Student: The target is a PIN domain-containing protein from Cyanophyceae, and its site combines helices, loops and a little strand.

Target sequence: MTVFAVVLDSCVLYPMYLRDTLLCAAEAGLYQPYWTEEILEGAFGNLIKDERITPQKADSLYKLVNKAFPEAMIPVTPKLIPCMDNHEGDRHVLAAALIAKAQVIVSDNLKHFPESSLNQFRVEAQSADTFLTFLWDLSPETMVDVLRTQVKGKKKPKLTILDLLDRLKEQTPTLVQRYQTFNQ

Starting minibinder: REEIERKIRKIERKMLALAERFWKEYKKLKRKGKEEEAKEAMDEFVDKFIEYNKEYKRLKEELKRA

Computed backbone of the complex, before any changes:
């Protein structure tokens, strides 16, 4: 069965816990992720510039992500960029969505993806919170398992579910509220 | 006006169908290790998409003035 296609923008791949939640949900089969070289360079390059990770760690992360999702990389050539009419720095994201026949672009820079630019390609832009809440509403049980698996994988230091929710709440407050309500 | 809008919808469908056919063929060629053929498929897709996009933009401008 083909799961629906989603392009992940650099800004939702930059924060470690949000990135992990999104990728764990993809590994659980909830959607098929796509990106460009420029998307990964934008996320991981900015982590280096902000001194959040070393260049060696960024290289390891790049290789890990591409190994986990070997078909996620969309080839976008320079000739295709002028055909997109959204924010110039994000045209490669819209081009990837066209090629992958993605239904959703996940980005917290929504003003860079005006509806008028996306409608011709039948694509919608959603914030990370909106997208993850949609996945939750499709299968709350699967999303609970995603979050618990994410927590279980962190052992030094140990991460609790409450720690993870605290890290996510700034960017995905609705998702966090869904989890808290569901587990009452 | 209705005629221009119908032409726009038609070219949009052609652009989307072109991309879908390209992506299916590109993935197949890459799985088989046919790198040069995949590049040729990409070049053909881009050239045709640019052609359709020029007509699409022309029609959108015509609609604005109608």
């Amino acid at each position: 069965m083909t799961v629906f296609a989603v392009v992940l923008d650099s800004c939702v791949l930059y924060p470690m816990y949000l990135r992990d939640t999104l990728l764990c949900a993809a590994e659980a089969g909830l959607y098929q992720p796509y990106w460009t070289e420029e998307i990964l360079e934008g996320a991981f390059g900015n982590l280096i510039k902000d001194e959040r990770i070393t260049p060696q760690k960024a290289d390891s992360l790049y290789k890990l992500v591409n190994k986990a999702f070997p078909e996620a990389m969309i080839p976008v050539t320079p000739k295709l960029i002028p055909c997109m009419d959204n924010h110039e720095g994000d045209r490669h994201v819209l081009a990837a969505a066209l090629i992958a026949k993605a239904q959703v672009i996940v980005s917290d820079n929504l003003k860079h993806f005006p509806e008028s630019s996306l409608n011709q390609f039948r694509v919608e832009a959603q914030s990370a919170d909106t997208f993850l809440t949609f996945l939750w509403d499709l299968s709350p049980e699967t999303m609970v398992d995603v979050l618990r698996t994410q927590v279980k994988g962190k052992k030094k230091p140990k991460l609790t579910i409450l720690d993870l929710l605290d890290r996510l709440k700034e960017q995905t407050p609705t998702l966090v509220q869904r989890y808290q309500t569901f587990n009452q | 006006r209705e005629e221009i809008e119908r032409k726009i919808r038609k070219i949009e469908r052609k652009m989307l169908a072109l991309a879908e056919r390209f992506w299916k063929e590109y993935k197949k060629l890459k799985r088989k290790g046919k790198e040069e053929e995949a590049k040729e498929a990409m070049d053909e897709f881009v050239d045709k998409f640019i052609e359709y996009n020029k007509e699409y933009k022309r029609l959108k401008e015509e609609l604005k003035r109608a």

How do they meet?

Tutor: Structures and binding outcomes here are all computed, not measured. Two binder helices cover the site. Their Ala19, Phe22, Trp23, Phe45 and Phe49 meet a hydrophobic target patch that includes Leu98 and Ile99, while Glu12, Glu20 and Arg31 form salt bridges with the target's Arg122, Lys101 and Glu71. We'll call the best design so far the template.

Student: The first trial is V46T, in the second helix, where valine rests against target Lys79. Where does it land relative to the start?

Tutor: Above it, by prediction, so it becomes the template. Thr46 keeps that contact and hydrogen-bonds to target Thr77. A similar shape with an added hydroxyl probably suits this polar neighbour.

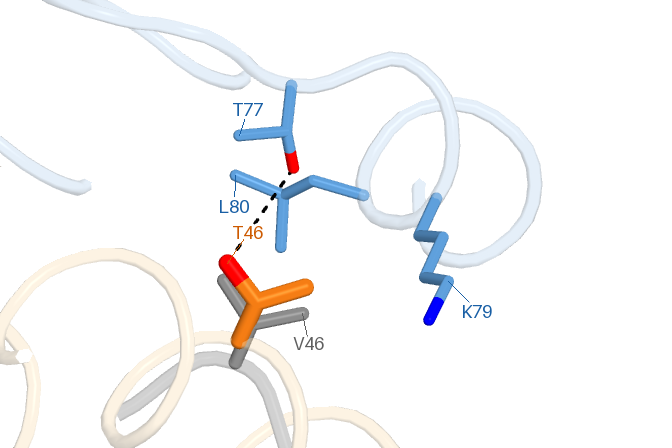
V46T, with the old side chain gray, the new one orange, and target Thr77, Lys79 and Leu80 blue. Only one of the repeated predictions is pictured each time, with dashes for its possible hydrogen bonds; the description keeps to bonds found in a majority of the models.

Student: Next come I11V and Y56W. Ile11 has no lasting target contact, while Tyr56 touches and hydrogen-bonds to target Gln120. Would binding be better or worse?

Tutor: Neither, it is expected to be similar, so the template stays. Val11 remains unengaged, and Trp56 touches Gln120 without the hydrogen bond, suggesting that bond is dispensable.

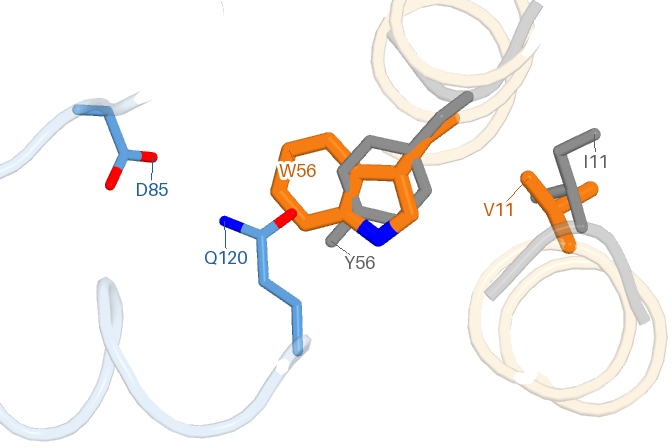
Y56W and I11V, with target Asp85 and Gln120.

Student: What happens to binding with I50V, which shortens a side chain lying against target Lys79?

Tutor: Predicted binding stays level, and the mutation is dropped. Val50 still reaches Lys79, which gains a salt bridge from binder Asp47. The extra carbon seems unnecessary.

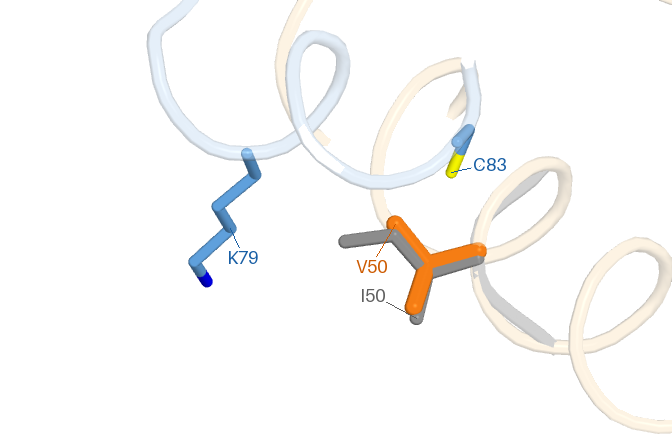
I50V, with target Lys79 and Cys83.

Student: In the binder's first helix, Met15 grazes target Leu98 and Lys27 grazes target Glu71. Where does M15W with K27R land?

Tutor: Above the template in the predictions, and both mutations carry forward. Trp15 lies against target Gln120 and Phe121 and hydrogen-bonds to the Gln120 backbone, though binder Tyr56 loses its hydrogen bond. Arg27 only brushes target Tyr34 and Glu71. The new ring contacts may help, but this trial cannot separate the two mutations.

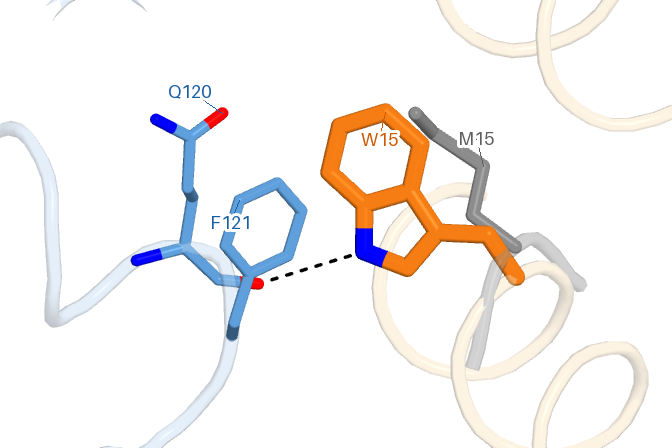
M15W, with target Gln120 and Phe121.

Student: R27Y replaces that lightly engaged arginine, and K57L replaces a lysine hydrogen-bonded to the backbone of target Pro82. Together, would they bind better or worse?

Tutor: Far worse, the model predicts, so the template stands. No reliable arrangement of the complex emerges, leaving no contacts to read. Leucine's side chain cannot make the lysine's hydrogen bond, but either mutation could be responsible.

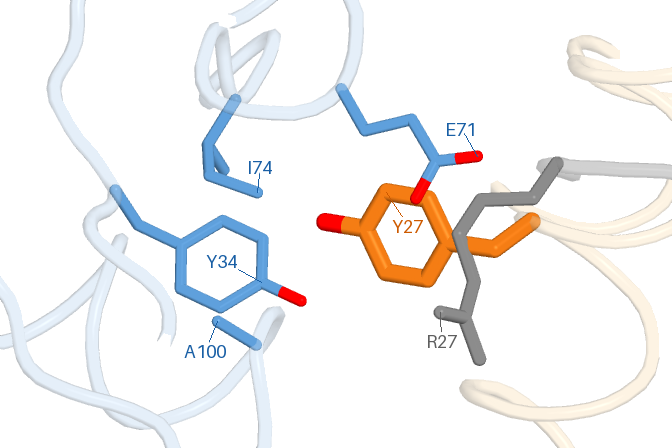
R27Y, with target Tyr34, Glu71, Ile74 and Ala100.

Student: What happens when the binder carries E35D, at a second-helix position with no persistent target contact?

Tutor: Binding is expected to stay level, and the template is unchanged. Asp35 keeps the charge and likewise finds no partner, which probably explains it.

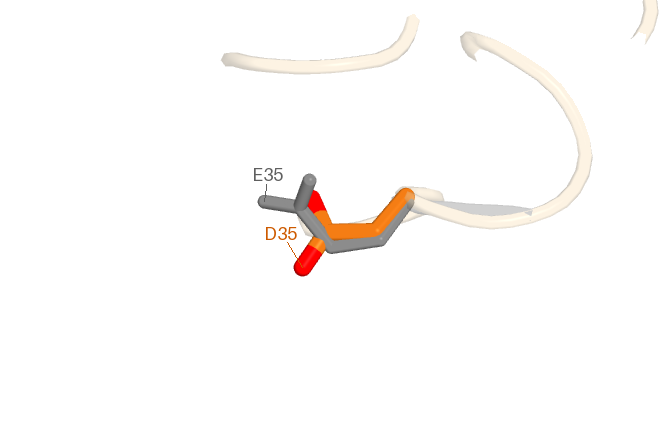
E35D, with no target residue near enough to draw.

Student: Binder Phe45 sits against target Leu80 and Ile99. Where does F45H land relative to the template?

Tutor: Far below it, as modelled, so phenylalanine stays. His45 holds no stable contact, and a new salt bridge from binder Asp47 to target Lys79 does not compensate. A smaller, more polar ring is probably a poor match for these aliphatic side chains.

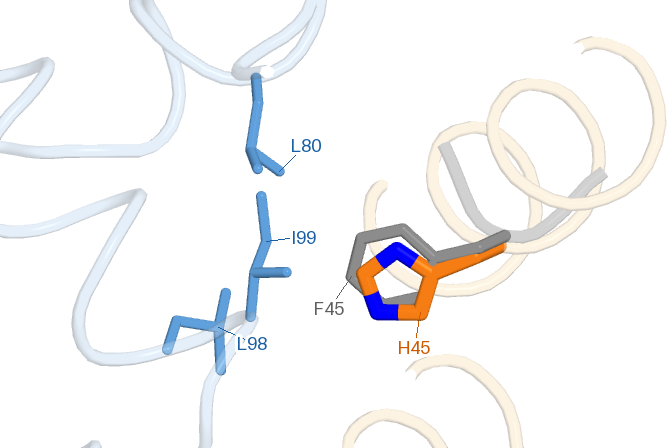
F45H, with target Leu80, Leu98 and Ile99.

Student: Another trial changes that phenylalanine with F45V and adds Y26I, where tyrosine leans on target Pro75. Better or worse?

Tutor: Predicted binding is much worse, and neither mutation is kept. The binder cannot be placed with confidence. Valine is hydrophobic but may be too short to reach the patch, although losing the Tyr26 ring could matter too.

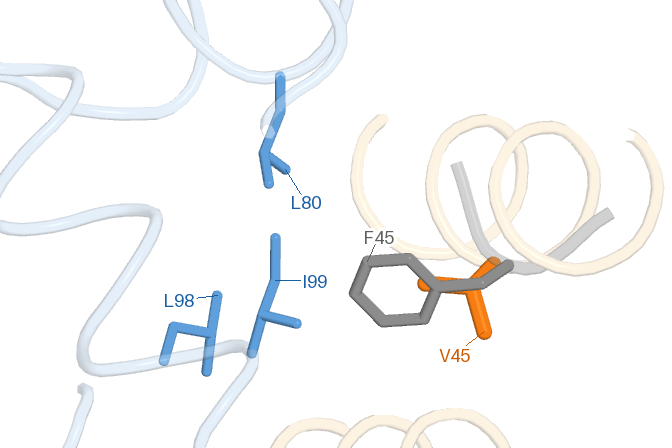
F45V, with target Leu80, Leu98 and Ile99.

Student: Binder Met42 contacts Pro75 and Thr77 in a target loop. What happens with M42N?

Tutor: Binding is predicted to improve, making this the template. Asn42 still touches Pro75 and now hydrogen-bonds to its backbone, so the amide probably satisfies an available carbonyl. Elsewhere, binder Glu12 regains its salt bridge to target Arg122, while binder Phe45 loses touch with target Leu80.

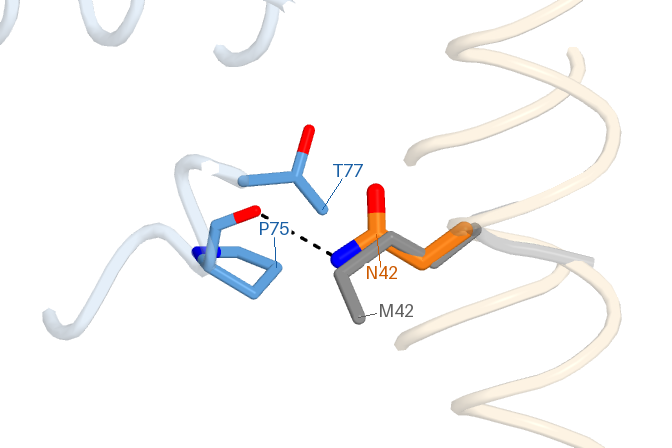
M42N, with target Pro75 and Thr77.

Student: Binder Tyr56 still rests against target Gln120. Where does Y56L land?

Tutor: Far below the template by prediction, so tyrosine remains. Leu56 hardly reaches Gln120, and the binder loses both the Trp15 hydrogen bond and the Glu12 salt bridge. Since tryptophan is tolerated here in an earlier template, a broad aromatic side chain seems to be what supports this end of the interface.

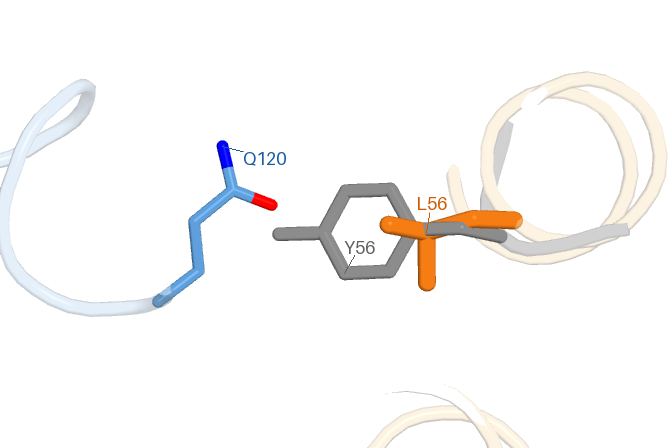
Y56L, with target Gln120.

Student: Binder Trp15 contacts target Phe121 and Gln120, bonding to the latter's backbone. Would W15F bind better or worse?

Tutor: Neither, the prediction is similar, and tryptophan stays. Phe15 retains only the Phe121 contact, so the hydrogen bond appears not to be essential.

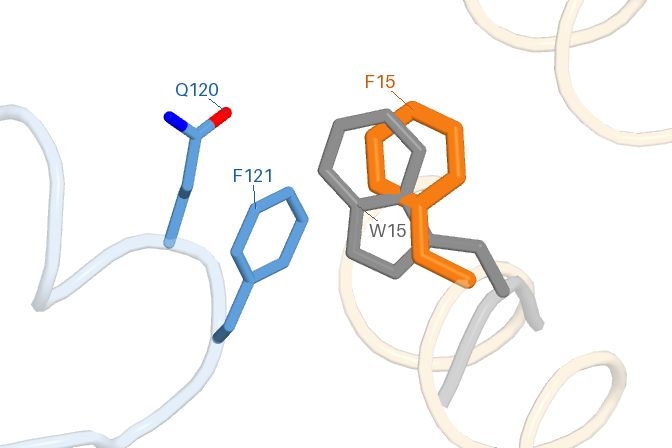
W15F, with target Gln120 and Phe121.

Student: And what happens with W15E, which puts a charge in place of that same ring?

Tutor: Computed binding stays level, leaving the template alone. Glu15 gives up target Phe121 but hydrogen-bonds to Gln120, as does binder Asn53. Polar contacts may substitute for the ring, or this position may simply be undemanding.

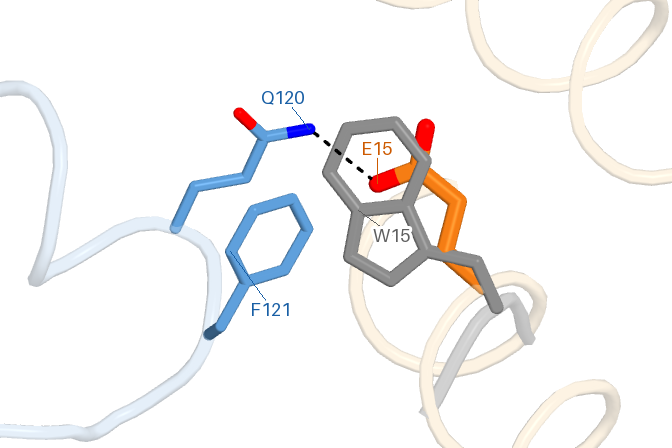
W15E, with target Gln120 and Phe121.

Student: Binder Asp43 just skims target Thr77. Where does D43E land?

Tutor: On par in the model, so it is not adopted. Glu43 makes no lasting contact, suggesting that the original one contributes little.

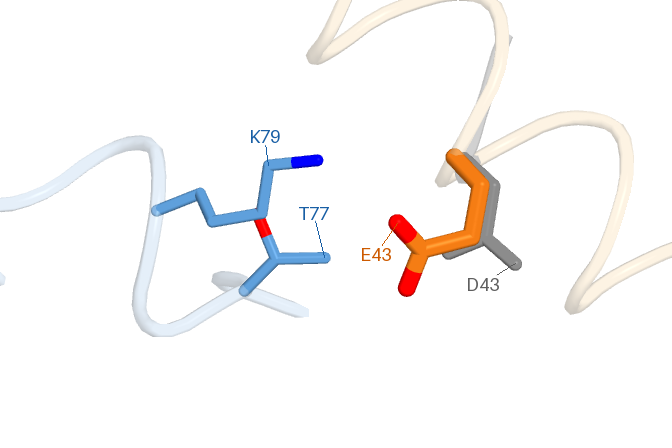
D43E, with target Thr77 and Lys79.

Student: Binder Arg31 forms a salt bridge with target Glu71. Would binding be better or worse after R31T?

Tutor: Neither, it is expected to be similar, and the template holds. Thr31 has no regular partner, and the binder's Glu12 bridge disappears too. Such charge pairs may add little because water competes for them.

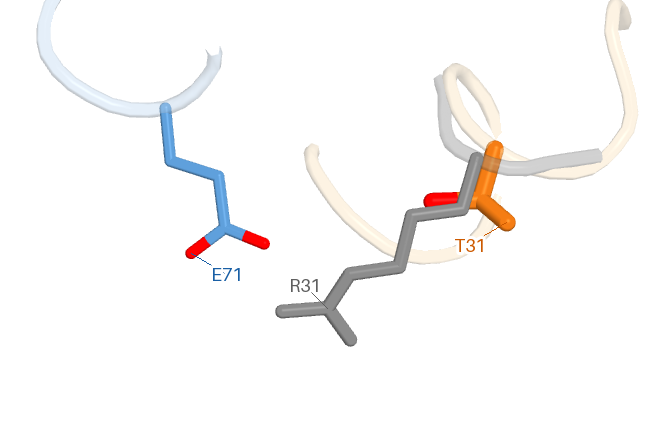
R31T, with target Glu71.

Student: What happens with R27K and Y52L? Arg27 now lies against target Glu71, while Tyr52 has no consistent target contact.

Tutor: Predicted binding stays level, so neither is carried forward. Lys27 preserves the charge and the Glu71 contact, and Leu52 stays off the target, which plausibly explains the tie. The binder's Glu12 bridge is again lost without apparent cost.

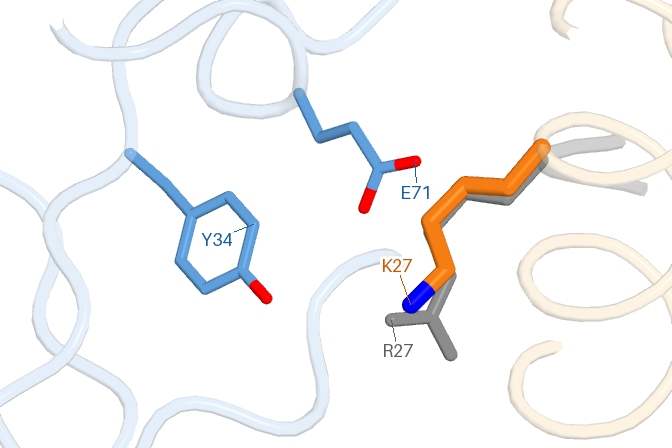
R27K, with target Tyr34 and Glu71.

Student: Which design is best overall?

Tutor: The one carrying V46T, M15W, K27R and M42N. It is predicted to bind far better than the start, with a confidently modelled interface.

Final sequence: REEIERKIRKIERKWLALAERFWKEYRKLKRKGKEEEAKEANDEFTDKFIEYNKEYKRLKEELKRA

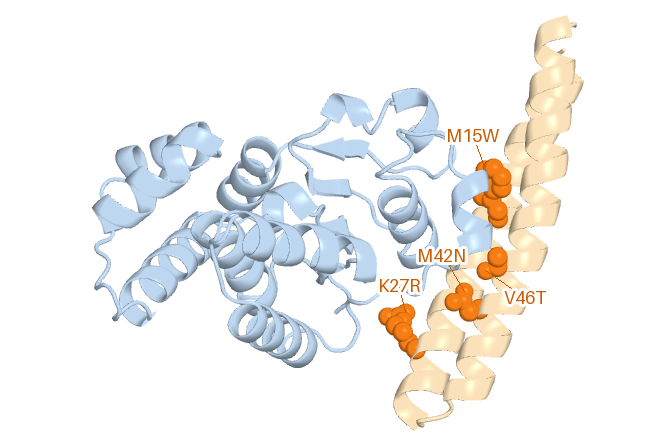
The final complex, with the target pale blue, the binder pale orange, and side chains that differ from the start as orange spheres.

Student: So what does this target want from a binder?

Tutor: The predictions favor an aromatic core with well-placed polar groups beside it. Binder Phe45 covers target Ile99, and binder Trp23 and Phe49 spread across the surrounding hydrophobic surface, though no trial tests those two. Along the target loop, the favored binder residues are compact hydrogen bonders: Asn42 for the backbone of target Pro75, and Thr46 for target Thr77. Near target Gln120, binder position 56 prefers a large aromatic, whereas position 15 accepts tryptophan, phenylalanine or glutamate. The salt bridges from binder Glu12 and Arg31 look optional.

The predictions argue against histidine at 45 and leucine at 56, and against the pairs Y26I with F45V and R27Y with K57L, whose individual effects remain unresolved.